Nanobody variants against the bacterial phosphocarrier protein HPr

This site on HPr poses a problem of mixed chemistry. Its β-strands present valines close to aspartates and an asparagine, so a binder has to cover nonpolar surface while supplying partners for the polar groups it takes out of water. The binder here is a 124-residue nanobody. Every structure and every change in binding comes from prediction, and none from measurement.

Target sequence: MVKKLVKVNLKTGLHARPAALFVQEANKFSCDISIEKDEKVVNAKSIMGIMSLAINSGSEIYIITDGVDEEQAAERLAELVSQED

Starting nanobody: QVQLQESGGGLVQAGGSLRLSCTTSGFPFRVFDMSWFRQAPGEEREFVGAIGAAAGSTDYADSVKGRFTISRDNAKNTFYLQMNSLKTEDTAVYYCAKIRQNGDFSSVEGVSYWGQGTQVTVSS

This is the structural model for those sequences.
């Protein structure tokens, strides 16, 4: 299991299209993937889950991965949200 | 580390009731489907029932429908199996199971972690 703290640097945070792209990327991995923000946790493979957290730019989140590709998933998803666009 | 711990098993007469608990830690419990399975001596593990992460949706094996009820308490990271109108055929070791994302909750292949099991014995 990997639990990785990241800062969201996307200008719009994880809303609408960035949330959809994040979920699409998460679904490429076989491991279980969850996002935690402010003690609230959601399924990262669900667009409704991600949007329910209302993740704004500058937010800190945990990316939680558990499975055979957990390291790759954590690295890729952290990179995706921490880049500036 | 992921932990699943069953409790509440024991000896009960046919027609009686038991309530099993599965207390969990080490994972985001509220976002996963959870299942109960059971295994009688010499048998394969069989699906008993499941509870979904969303809105408490439930599904049950035909053999227990109407007699067993699954519920969950996300604040306590715990889910329950209420067993009513118990029959001798319900005698088994009962296992709680964490279901992987997009896994089949009614199949052992969908299980990512198992509890240690609790014995339920129904006497006539």
């Amino acid at each position: 299991m990997v639990k990785k703290l990241v800062k969201v640097n996307l200008k719009t945070g994880l809303h609408a299209r960035p949330a959809a792209l994040f979920v699409q990327e998460a679904n490429k991995f076989s491991c279980d993937i969850s996002i935690e923000k402010d003690e609230k946790v959601v399924n990262a493979k669900s667009i409704m889950g991600i949007m329910s957290l209302a993740i704004n730019s500058g937010s800190e989140i945990y990316i939680i991965t558990d499975g055979v590709d957990e390291e790759q998933a954590a690295e890729r998803l952290a990179e995706l949200v921490s880049q500036e666009d | 580390q992921v932990q699943l711990q069953e409790s509440g098993g024991g000896l009960v007469q046919a027609g009686g009731s038991l309530r099993l608990s599965c207390t969990t830690s080490g994972f985001p419990f509220r976002v996963f489907d959870m299942s109960w399975f059971r295994q009688a001596p010499g048998e394969e593990r069989e699906f008993v029932g499941a509870i979904g992460a969303a809105a408490g949706s439930t599904d049950y094996a035909d053999s227990v429908k109407g007699r067993f009820t699954i519920s969950r308490d996300n604040a306590k990271n715990t889910f329950y199996l209420q067993m009513n109108s118990l029959k001798t055929e319900d005698t088994a070791v009962y296992y709680c199971a964490k279901i992987r994302q997009n896994g089949d909750f009614s199949s052992v292949e969908g299980v990512s972690y198992w509890g240690q099991g609790t014995q339920v014995t129904v006497s006539s």

Numbering is sequential along each chain, with no antibody scheme. In the starting model, the nanobody's CDR1 covers target V41 and V42 and reaches D32, while CDR3 makes polar contacts with target D32, I33, N43 and D66. Mutations are always in the nanobody, and each variant is built on and compared with the parent, the best design up to that point.

1. The first variant combines F32->Y and A55->D. F32, in CDR1, rests against target D32, while A55, in CDR2, has no consistent contact with HPr. The variant is predicted to perform worse against the target than the parent. It cannot be placed reliably on HPr, so its contacts are unknown. Either the added hydroxyl or a new negative charge near an acidic site could be responsible.

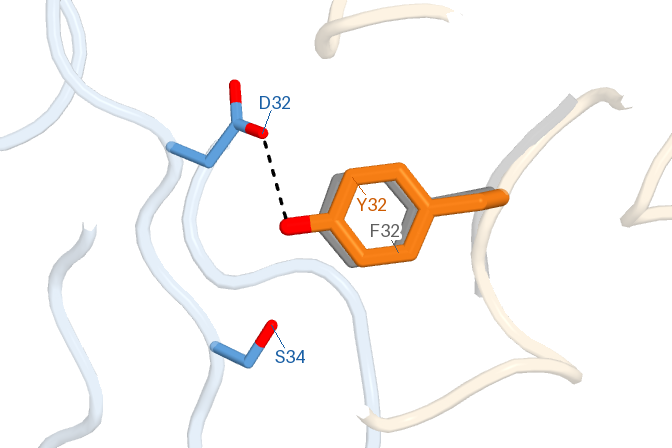
F32->Y near target D32 and S34, with the old side chain in gray, the new one in orange and target residues in blue. Only one of the repeated predictions is pictured each time, with dashes for its possible hydrogen bonds; the text counts only contacts that most of the models share.

2. F32->L is paired with Q101->L. F32 lies against target D32. Q101, in CDR3, hydrogen-bonds through its backbone to target D32, also bonds to the I33 backbone and to N43, and sits against D32, I33 and K45. The pair yields a binder expected to grip HPr far less firmly. No dependable binding geometry emerges. Leucine has no side-chain amide for hydrogen bonding, a likely cost at position 101, although losing the ring at 32 may contribute.

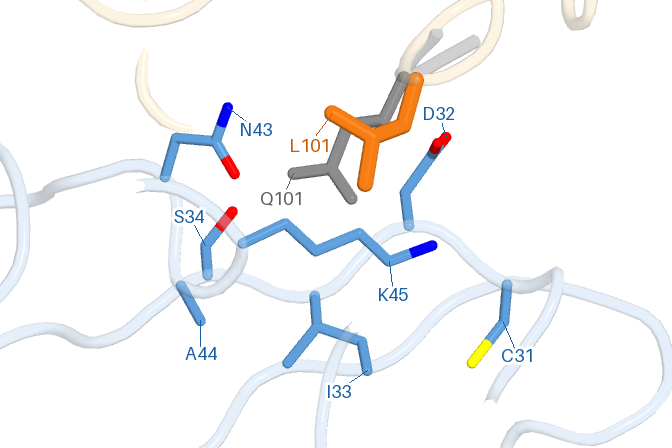
Q101->L laid onto the earlier design's pose, among target residues including D32, I33, N43 and K45.

3. P28->D replaces a CDR1 proline that leans on target V41. With this mutation, the nanobody is predicted to bind much less strongly. The modelled complex is too uncertain to assign contacts. A carboxylate is a poor neighbour for valine's methyl groups, and removing proline may also loosen the loop.

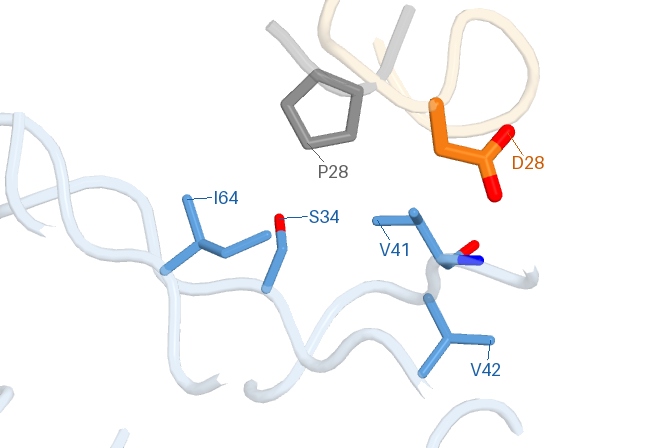
P28->D with target S34, V41, V42 and I64.

4. P28->L puts a larger hydrophobic side chain in place of the same proline, beside target V41. Computed affinity turns out lower. The bound arrangement is again unresolved, but the penalty is milder than with aspartate. Together, the two variants suggest that nonpolar character matters here, and that proline's compact shape or backbone restraint adds something leucine lacks.

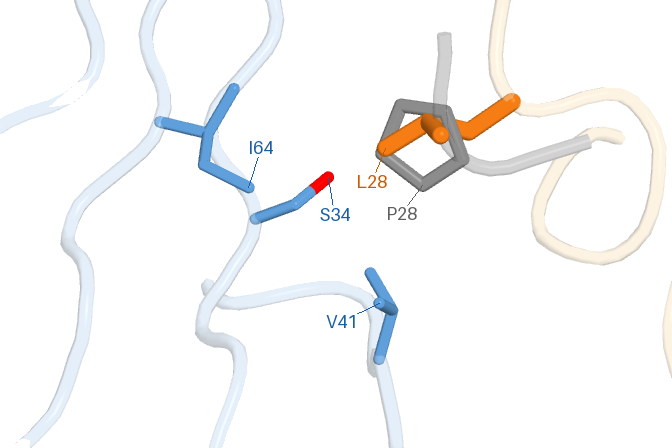
P28->L with target S34, V41 and I64.

5. F32->Y now comes alone, adding a hydroxyl to the ring that meets target D32. Interaction with HPr is predicted to be disfavoured. There is no trustworthy placement to inspect, but the hydroxyl may be crowded, or shielded from water without a partner. This mutation is enough to incur a loss, so A55->D is not needed to explain variant 1.

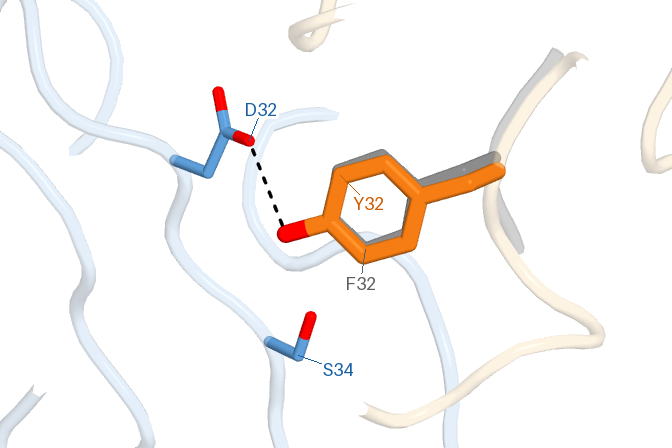
F32->Y beside target D32 and S34.

6. V31->I and Y113->W enlarge two interface residues. V31, in CDR1, nestles against target V41 and V42, while Y113, in CDR3, lies against target D66 and hydrogen-bonds to it. The variant performs worse than the parent in the prediction. Its position on HPr remains uncertain. Isoleucine may overfill a close fit, and tryptophan cannot reproduce the geometry of tyrosine's hydroxyl, but their effects cannot be separated.

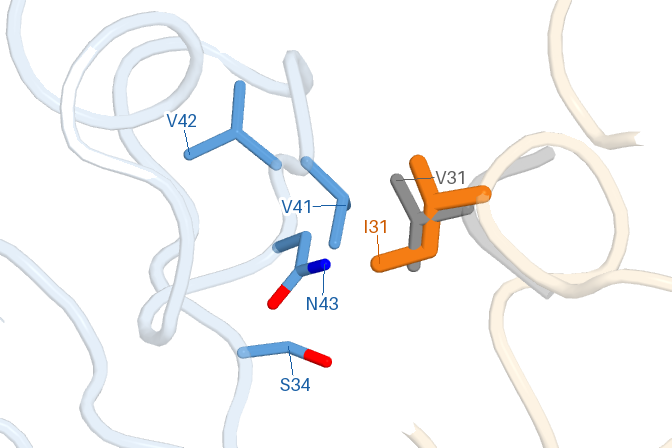
V31->I with target S34, V41, V42 and N43.

7. R30->S and R100->S remove two positive charges. R30, in CDR1, lies along target V41, and R100, in CDR3, only grazes target D32. The resulting binder is expected to grip HPr about as firmly as the parent, which stays in place. S30 just brushes V41, S100 remains marginal at D32, and nanobody Q101 loses its contact with target K45. Neither arginine seems essential, though opposing effects could be cancelling.

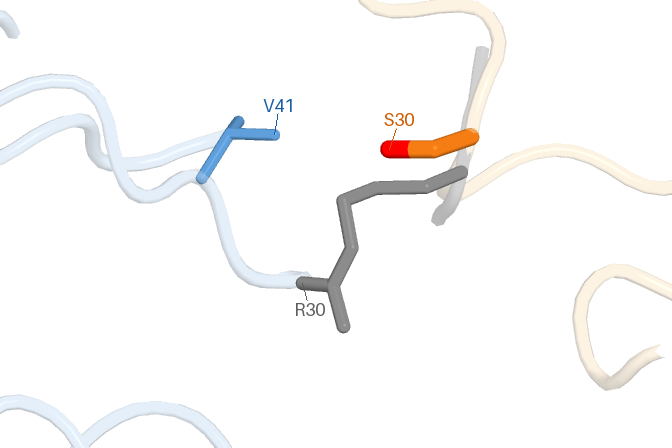
R30->S beside target V41.

8. R30->Y and R100->K change the same arginines, the first against target V41 and the second at the fringe of target D32. So mutated, the nanobody is predicted to bind far less strongly. The model offers no reliable contacts. Since lysine keeps the charge and the serine pair is tolerated, a bulky ring at 30 is the likelier cause, although it is not tested alone.

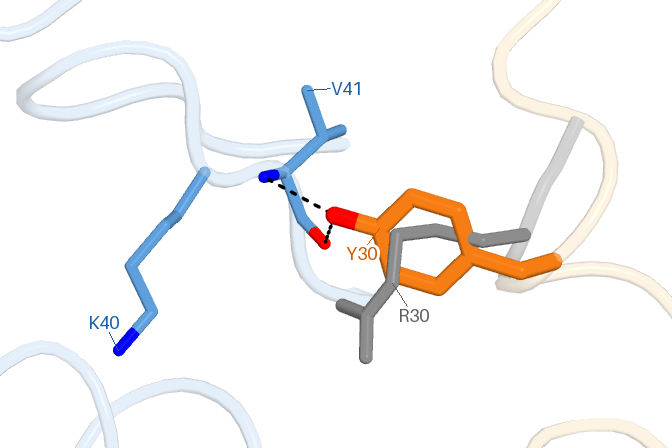
R30->Y with target K40 and V41.

9. R30->S returns alongside E109->S. R30 contacts target V41, whereas E109, in CDR3, has no persistent partner on HPr. Predicted affinity comes out higher, and this variant becomes the parent. S30 makes only glancing contact with V41 and S109 makes no stable contact, so the interface does not explain the gain. Removing a negative charge might ease the approach to the target's aspartates, but neither mutation can be credited alone.

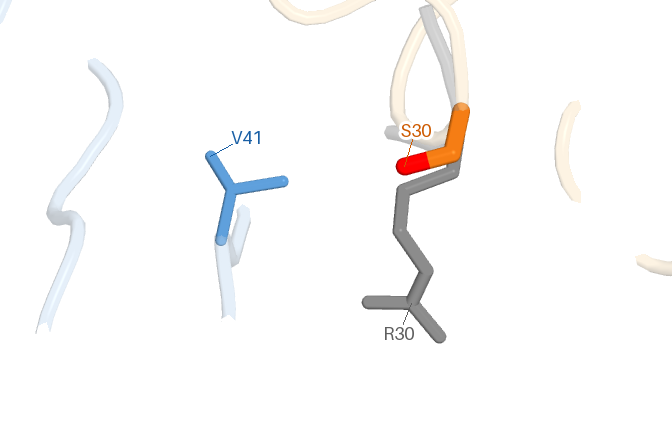
R30->S next to target V41.

10. On this new parent, G26->R alters a CDR1 glycine that skims target M1. The modelled interaction is strongly disfavoured. No well-defined complex results. Glycine allows backbone angles that are costly for other residues, so arginine may distort the loop, or there may simply be no room for it.

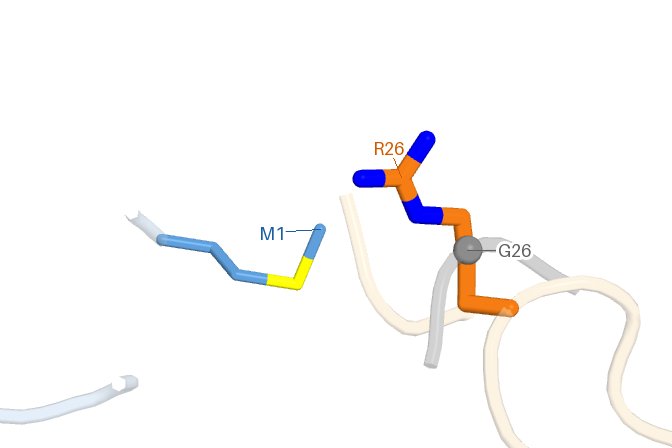
G26->R beside target M1.

11. Y113->K replaces the tyrosine that rests on target D66 and hydrogen-bonds to it. Against HPr, the variant is computed to perform worse than the parent. Its contacts cannot be read with confidence. Lysine could in principle form a salt bridge with the aspartate, but a flexible charged chain apparently does not substitute for a rigid ring with a well-placed hydroxyl.

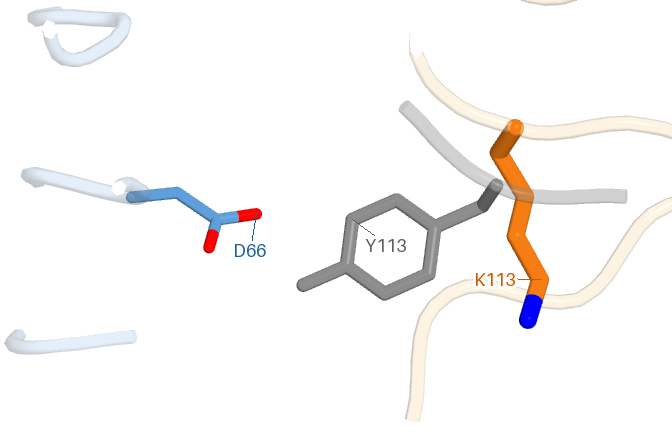
Y113->K beside target D66.

12. A55->G is combined with R100->S. A55 has no lasting contact with HPr, and R100 only brushes target D32. This yields a binder predicted to hold the target less firmly. G55 is still unengaged and S100 still marginal, so the contacts leave the loss unexplained. Glycine may make CDR2 too mobile, or R100->S may carry a cost that is masked in variant 7.

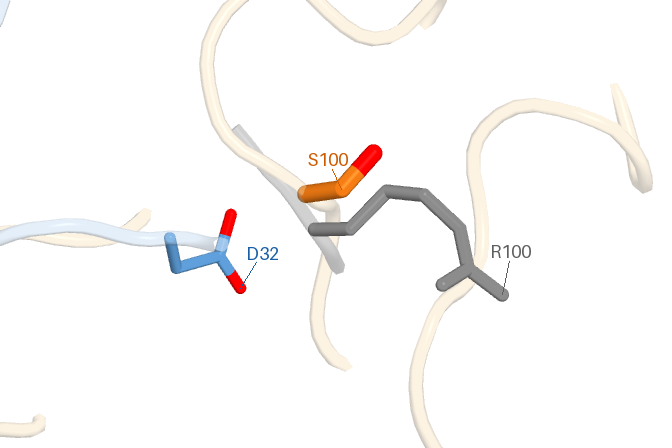
R100->S beside target D32.

13. V31->S puts a small polar residue where valine meets target V41 and V42. With this change, the nanobody is expected to bind much less strongly. The prediction does not settle on a bound orientation. Serine probably gives up the hydrophobic contact among the valines. Variant 6 hints that extra bulk is no help either, with the caveat of its second mutation.

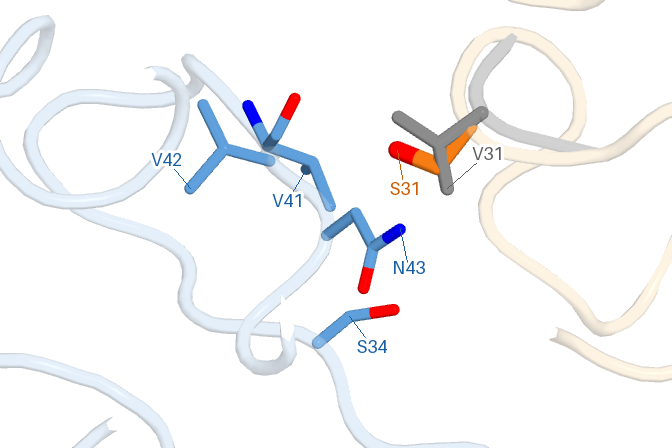
V31->S with target S34, V41, V42 and N43.

14. Q101->Y replaces the glutamine that, in this parent, sits against target D32 and hydrogen-bonds to D32, the I33 backbone and N43. Computed affinity turns out far lower. The new contacts are undetermined. Tyrosine can form hydrogen bonds, but its ring is bulkier and its hydroxyl reaches farther than the amide. Like the leucine-containing variant, this suggests that the site needs glutamine's particular length and its paired donor and acceptor.

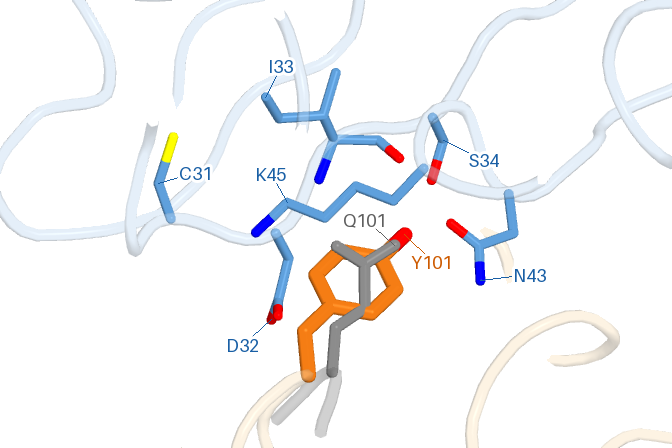
Q101->Y laid onto the earlier design's pose, with target C31, D32, I33, S34, N43 and K45.

15. F105->Y adds a hydroxyl to a CDR3 ring that has no regular contact with HPr. Interaction with the target is predicted to be favoured, and the mutation is carried forward. Y105 has no stable target partner either, so any explanation is indirect. The more polar ring may suit a partly exposed position or help hold CDR3 in shape.

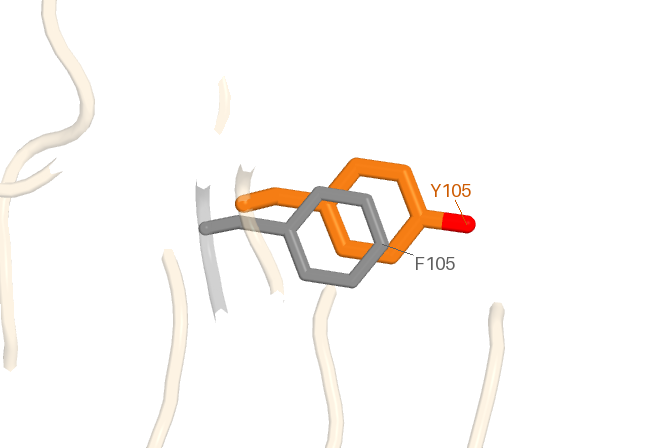
F105->Y, with no target residue close enough to be drawn.

16. G52->L adds a hydrophobic side chain at a CDR2 position that does not consistently touch HPr. The variant is predicted to perform better than the parent and replaces it. L52 also stays off the target, so direct contact does not account for the gain. Leucine may fill space within the nanobody or restrict the motion of its loops.

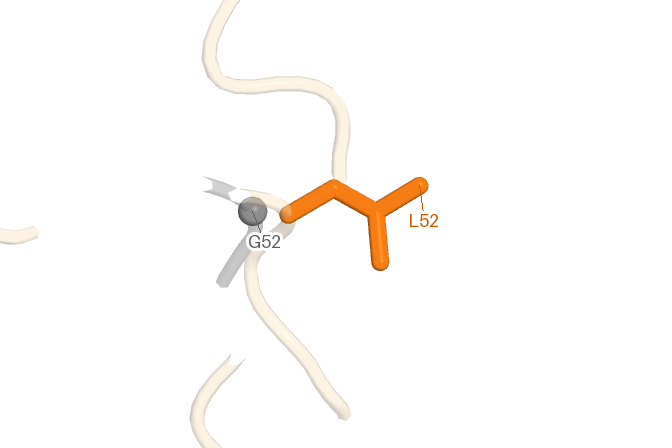
G52->L, with no target residue near enough to be shown.

The best design overall is variant 16, which carries R30->S, G52->L, F105->Y and E109->S. It is predicted to bind far better than the starting nanobody, and its interface is modelled with confidence.

Final sequence: QVQLQESGGGLVQAGGSLRLSCTTSGFPFSVFDMSWFRQAPGEEREFVGAILAAAGSTDYADSVKGRFTISRDNAKNTFYLQMNSLKTEDTAVYYCAKIRQNGDYSSVSGVSYWGQGTQVTVSS

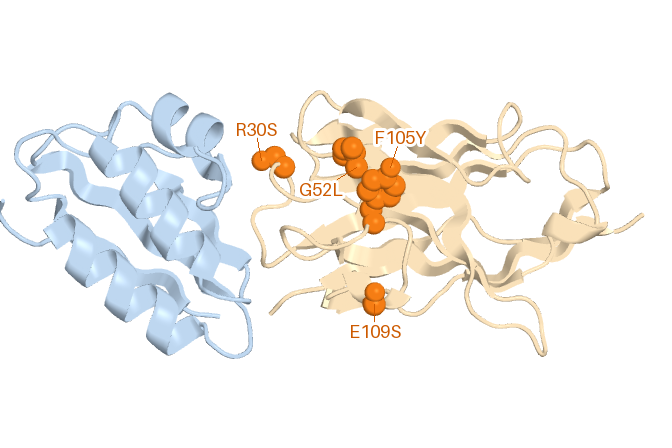
The whole final complex, with HPr in pale blue, the nanobody in pale orange and the side chains that differ from the start as orange spheres.

For this face of HPr, the predictions favour compact nonpolar side chains over the valines: nanobody P28 against target V41, and V31 against V41 and V42. At target D32 they favour the plain phenyl ring of nanobody F32. Nanobody K98 forms a salt bridge to the same aspartate, though no variant tests it. They also favour glutamine at 101, bonding to target D32, I33 and N43, and tyrosine at 113, bonding to target D66.

The predictions argue against polar replacements at nanobody positions 28 and 31, a long charged side chain at 26, loss of the amide at 101, and probably a bulky ring at 30. The computed gains come with the central contacts left intact and changes made around them: serines at 30 and 109 together, tyrosine at 105 and leucine at 52.